A site that sets exposed nonpolar side chains among charged ones poses a double problem: a binder must cover the greasy surface without leaving charges buried and unpaired. The target here was the ATP-cone domain of the transcriptional repressor NrdR from Acinetobacter baumannii.

Target sequence: PRVIKSNGKNEPFDEAKLRRSLMHALQKRPVTQEQIETVLSDIQLQIRRLGERDVKSRTIGEIVMQSLFALDHVAYVRFASVYQDFQDVEA

Starting minibinder, 66 residues: MSKEENIKETIKELEILREYLKKGKPFPYKFFGLDEDDADFFKGYKPKNYKKILKIIDEFLEEEKQ

Backbone model:
């Protein structure tokens, strides 16, 4: 699938970028590499099951946040805070 | 022991994040090793969850005091 960003641009979905983002959010948390791989696979499956050619980045972010909240609350906080950084750019 | 070190580092990190959230300042995404493209990938999330975020931070810090 392709990703529709908030600025309107359209990019191919990058699995490596998603993995890096998850690993950063889960840095130093008590989760195994197996748990990380399972969550990554579940996220990608959920995205594919949407059945859409173009998926909004917001939709992907919501799926990721839901999965992180179930896995590790600190990781959820880390991830959600990145989104908050961009909400106040416009003044 | 390594678990204890990770918890102490997480406490310091969350205290910093809490400060940014309370002041309404943008959190530097590069602190987590994300570049602008990575942050843009997740940009669509609205900040309505900041109370939930603060609650989680406060609960983690309170647990650490015990």

All structures and binding effects below were computed, and none was measured. Each candidate carried swaps in the incumbent, the best binder up to that point.

## Candidate 1

The swaps p.Phe42Arg and p.Ile56His were predicted to weaken binding and were dropped. Binder Phe42 had rested on target Tyr83, and binder Ile56 on target Phe69, His73, Tyr76 and Val77. The variant could not be placed reliably. Polar replacements probably suited these largely nonpolar surfaces badly, though neither was tested alone.

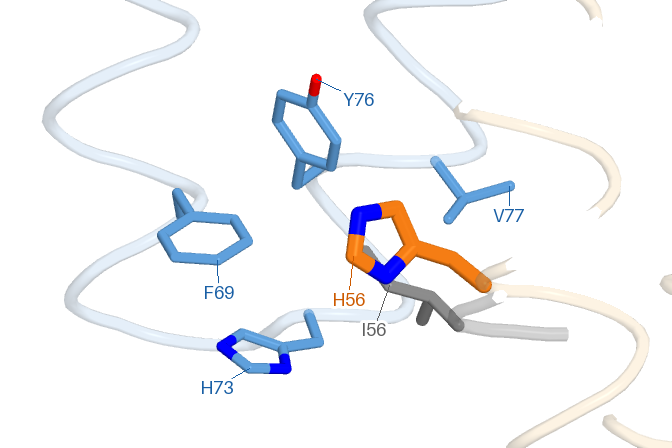
The p.Ile56His swap, old side chain gray and new orange, with target Phe69, His73, Tyr76 and Val77 in blue. The close-ups each come from a single predicted structure, whose polar contacts are dashed; only those that persist from model to model count as bonds in the text.

## Candidate 2

In the second helix, p.Phe41Tyr was predicted to be harmless, without benefit. Phenylalanine had grazed target Ser57 and Tyr83; tyrosine lay against target Val3, Glu11, Phe13 and Lys17 and hydrogen-bonded to the Asp14 backbone. The richer contacts did not explain the tie, and the incumbent stayed.

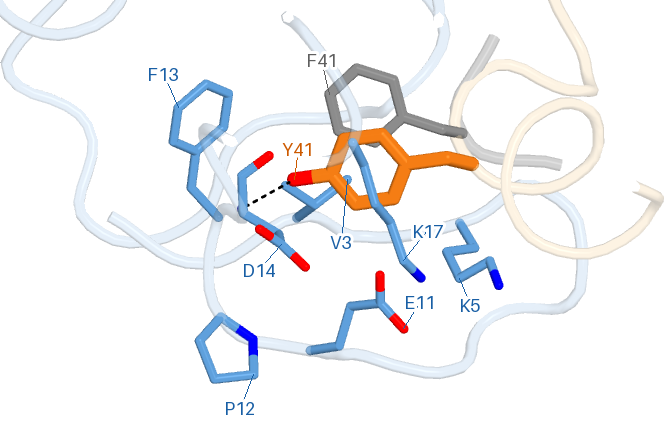
The p.Phe41Tyr swap with target Val3, Glu11, Phe13, Asp14 and Lys17.

## Candidate 3

With p.Thr10Glu in the first helix, the design was a poorer predicted binder and was discarded. Threonine had sat against target Val74, and no dependable complex emerged with glutamate. A carboxylate beside valine may have been costly to strip of water.

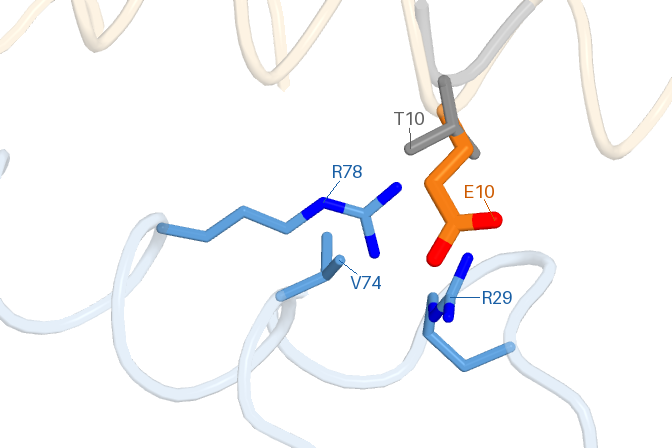
The p.Thr10Glu variant laid onto the earlier pose, with target Arg29, Val74 and Arg78.

## Candidate 4

Combining p.Asn6Ile with p.Phe41Tyr left predicted binding about level, so neither was kept. Isoleucine only brushed target Lys28, which asparagine had leaned on. The tyrosine again reached target Val3, Glu11, Lys17 and the Asp14 backbone.

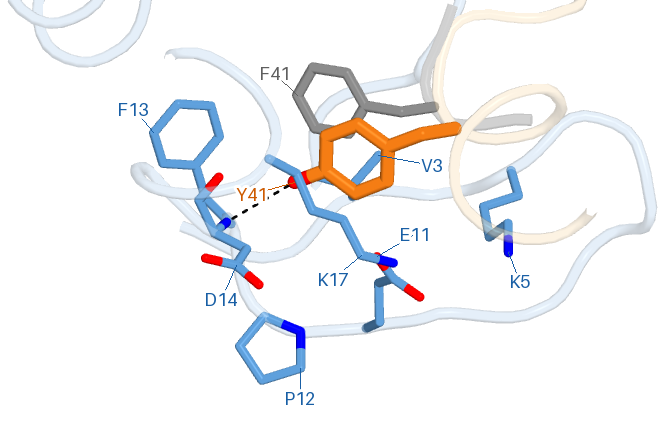
The p.Phe41Tyr swap with target Val3, Glu11, Asp14 and Lys17.

## Candidate 5

The loop swaps p.Phe27Val and p.Tyr45Lys were predicted to boost binding, making a new incumbent. Binder Val27 settled against target Val82, whereas phenylalanine had skimmed target Ser81. Binder Tyr45 had hardly reached target Arg58, and lysine found no lasting partner. The compact valine may have fitted better, but its contribution was not isolated.

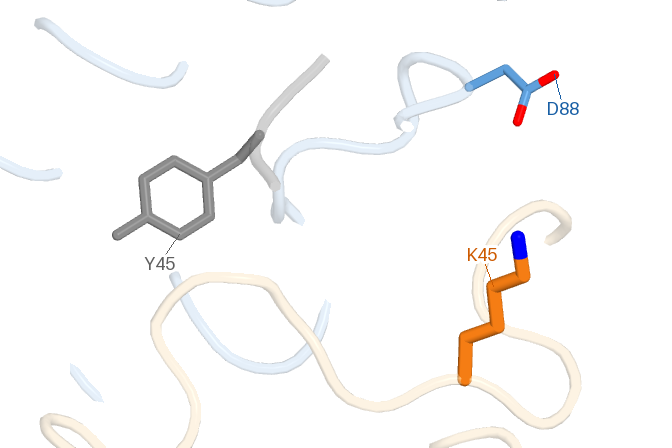
The p.Tyr45Lys swap with target Asp88, the old binder laid onto the new pose.

## Candidate 6

The loop swap p.Leu34Ile was predicted to be neutral and was not adopted. Leucine had met target Phe79 and Val82, while its beta-branched isomer only grazed Val82. The contacts left unclear why this loss cost nothing.

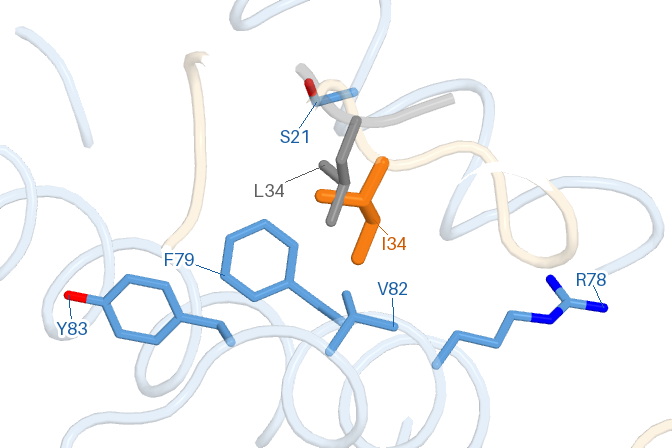
The p.Leu34Ile swap with target Phe79, Val82 and Tyr83.

## Candidate 7

Carrying p.Leu34Phe and p.Asn49Ser, this candidate was expected to be a stronger binder and became the incumbent. The binder shifted on the target. Its Phe34 kept leucine's partners and added target Ser21, His24, Ala25, Arg78 and Tyr83, while its Ser49 lost asparagine's faint contact with target Tyr76. The ring plausibly filled space between target helices, although the swaps were not separated.

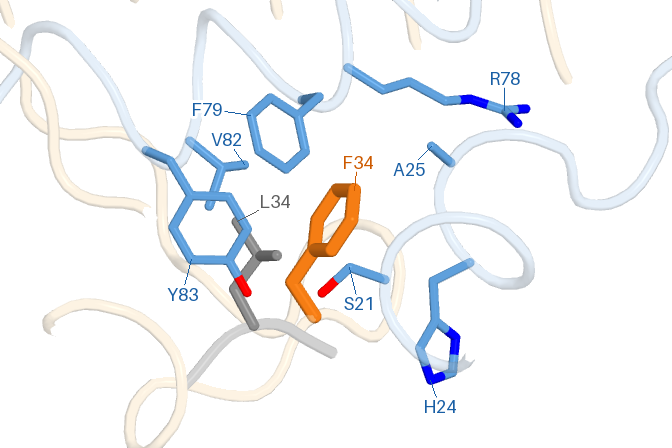
The p.Leu34Phe swap with target Ser21, His24, Ala25, Phe79 and Val82.

## Candidate 8

Together, p.Pro26Ser and p.Phe41Tyr were predicted to strengthen binding, and both were carried forward. Binder Ser26 hydrogen-bonded to the backbone of target Ser81, where proline had lacked a steady partner. Binder Phe41 already lay against target Val3, Phe13 and Lys17; tyrosine added hydrogen bonds to target Glu11 and the Pro12 and Asp14 backbones. Since tyrosine had earlier been neutral, the gain may have depended on serine or on the shifted pose.

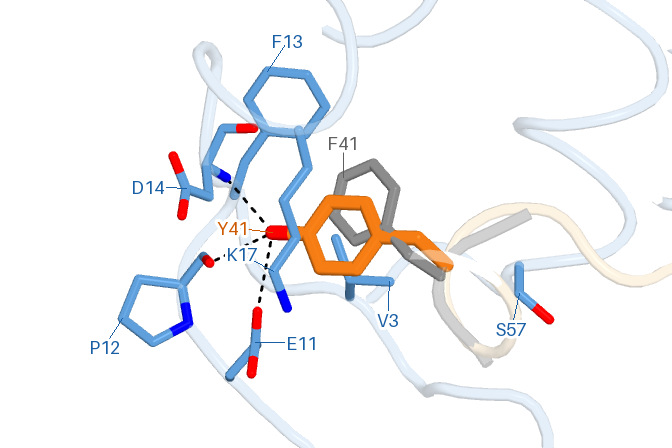
The p.Phe41Tyr swap with target Val3, Glu11, Pro12, Phe13 and Asp14.

## Candidate 9

The adjacent swaps p.Gly33Thr and p.Phe34Trp were predicted to diminish binding sharply and were rejected. The glycine backbone's hydrogen bond to target His24 vanished, and tryptophan lost phenylalanine's contacts with target Arg78 and Phe79. Either threonine restricted the loop or the indole was too bulky, or perhaps both; the contacts could not settle this.

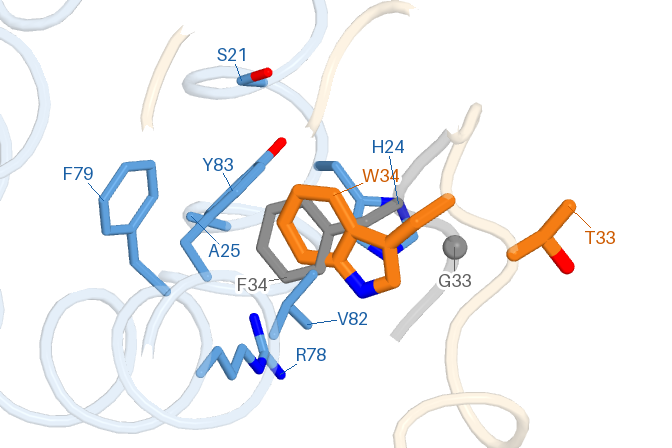
The p.Gly33Thr and p.Phe34Trp swaps with target His24, Arg78 and Phe79.

## Candidate 10

Introducing p.Lys46Arg and p.Ile53Met made little predicted difference, and the incumbent stood. Binder position 46 stayed positive, trading target Asp85 for Asp88. In the third helix, methionine kept isoleucine's contacts with target Val77, Ala80 and Phe86 and added Ser81. Conserved chemistry probably explained the tolerance.

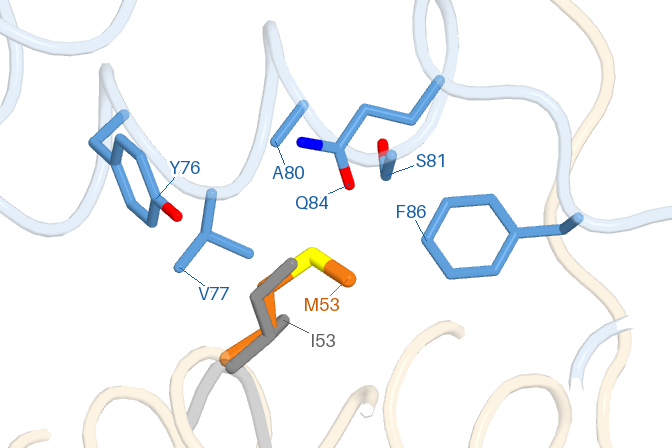
The p.Ile53Met swap with target Val77, Ala80, Ser81 and Phe86.

## Candidate 11

The pair p.Phe32Val and p.Lys46Leu gave a much poorer predicted binder and was set aside. Binder position 32 left target Arg78 for Val82, and leucine only skimmed target Asp85, the lysine's former partner. Removing a ring beside arginine, or a positive charge beside aspartate, could each have been costly.

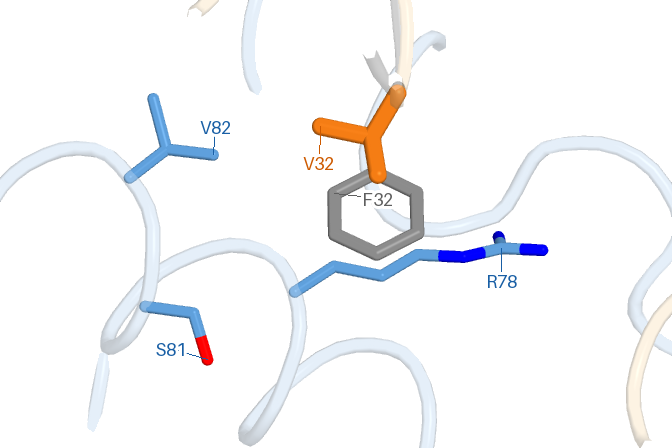
The p.Phe32Val swap with target Arg78, Ser81 and Val82.

## Candidate 12

On its own, p.Asp40Asn was predicted to be harmless but no improvement, and was not retained. The amide gave up a salt bridge with target Lys5, yet still touched it and hydrogen-bonded to target Ser6. The charge at this second-helix position therefore seemed dispensable.

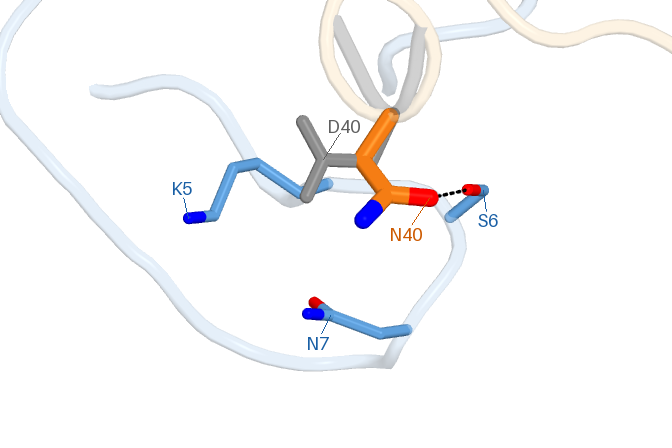
The p.Asp40Asn swap with target Lys5, Ser6 and Asn7.

## Candidate 13

The loop swap p.Tyr50Ala was predicted to be helpful and entered the incumbent. Tyrosine had lain against target Phe86 and Val89; alanine kept Phe86 and formed a backbone-to-backbone hydrogen bond with target Glu90. Binder Gly24 paired likewise with target Asp88, and binder Ser26 exchanged target Ser81 for Asp85. Removing the ring apparently let the target's tail approach the binder backbone.

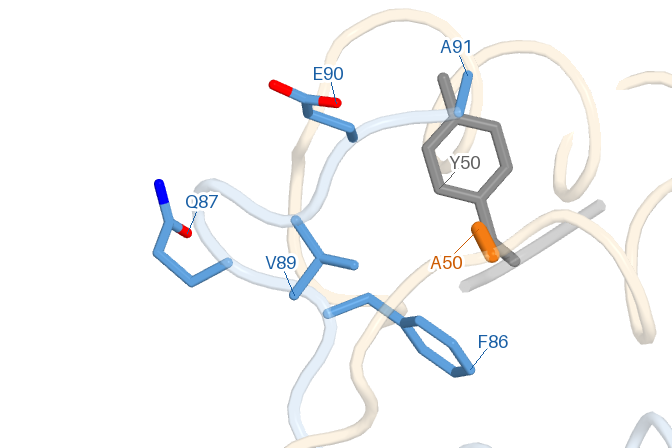
The p.Tyr50Ala swap with target Phe86, Val89 and Glu90.

## Candidate 14

With p.Ser26Pro and p.Asp40Asn, the design was expected to be a far weaker binder and was dropped. Proline, which cannot donate hydrogen bonds, lost serine's bonds to target Asp85 and the Gln87 backbone. Binder Asn40 still held target Lys5 and Ser6. Because asparagine alone had been neutral in the previous incumbent, proline was the likelier cause.

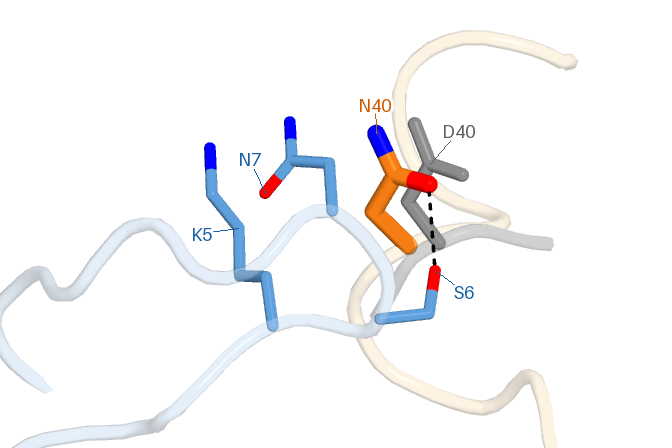
The p.Asp40Asn swap beside target Lys5, Ser6 and Asn7.

## Candidate 15

The combination of p.Ala39Ser and p.Phe60Ile was predicted to be very harmful, leaving the incumbent in place. Binder Ser39 met target Tyr83, where alanine had brushed target Ser6 and Val82. Binder Ile60 kept target Val74 and added His73. These local contacts did not explain the decline, though binder Ser26 lost its bonds to the target's tail.

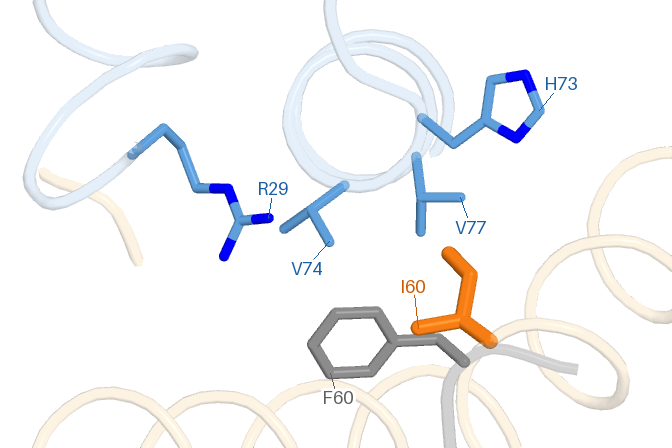
The p.Phe60Ile swap with target Arg29, His73, Val74 and Val77.

## Candidate 16

Swapping in p.Lys45Met and p.Ile57Trp was predicted to weaken binding greatly, and neither survived. Methionine removed a like-charge encounter with target Arg58 and reached target Gly61, Glu62, Met65, Tyr83 and Gln84. Tryptophan, however, scarcely met target Val77, against which isoleucine had nestled. Its bulk may have disturbed the third helix's fit, but methionine could not be cleared.

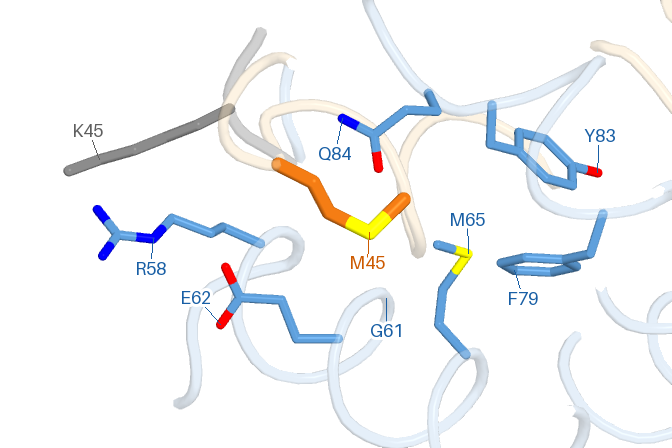
The p.Lys45Met swap with target Arg58, Glu62, Met65 and Tyr83.

## Candidate 17

The swaps p.Phe34Ile and p.Ala50Tyr produced a far poorer predicted binder and were rejected. Isoleucine lost the ring's contacts with target Ser21, Ala25, Phe79 and Val82. Tyrosine regained target Val89 but forfeited the backbone bond to Glu90. Each undid a feature of an earlier improvement, so both may have contributed.

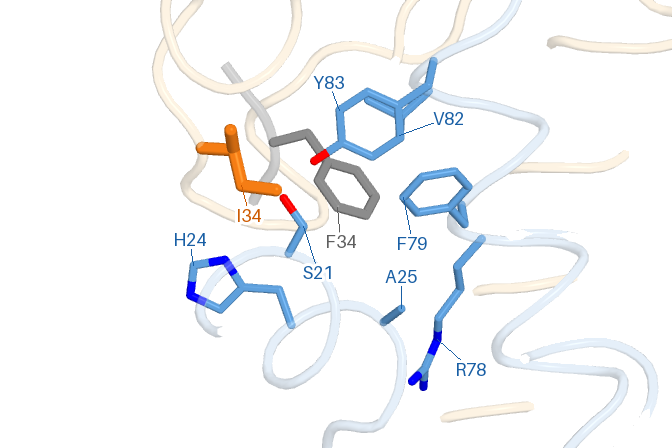
The p.Phe34Ile swap with target Ser21, His24, Ala25, Phe79 and Val82.

## The resulting design

Candidate 13 was the overall best, a far better predicted binder than the start. It carried p.Pro26Ser, p.Phe27Val, p.Leu34Phe, p.Phe41Tyr, p.Tyr45Lys, p.Asn49Ser and p.Tyr50Ala.

Final sequence: MSKEENIKETIKELEILREYLKKGKSVPYKFFGFDEDDADYFKGKKPKSAKKILKIIDEFLEEEKQ

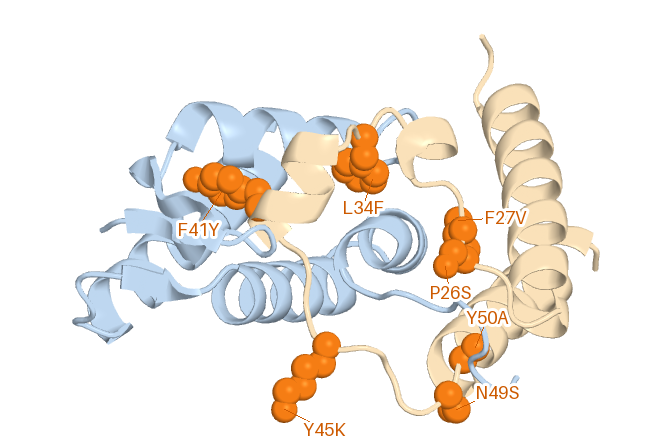
The final complex, target pale blue and binder pale orange, with side chains changed from the start as orange spheres.

## What the target wanted

The predictions favored an uncharged, largely nonpolar face of binder Thr10, Ile53, Ile56, Ile57 and Phe60 over the target helix bearing Val74 and Val77. They also favored aromatic rings: binder Phe34 between target Ala25 and Phe79, binder Phe32 beside target Arg78, binder Phe42 against target Leu18 and Ile60, and binder Tyr41 near target Val3 and Asp14. Along the target's tail, they preferred a small residue at binder position 50, a hydrogen-bond donor at 26 and a positive side chain at 46.

They disfavored glutamate at binder position 10 and tyrosine at 50. Less certainly, because the evidence came from paired swaps, they argued against proline at 26, replacing Gly33, tryptophan at 34 or 57, smaller aliphatic residues at 32 or 60, and polar residues at 42 or 56.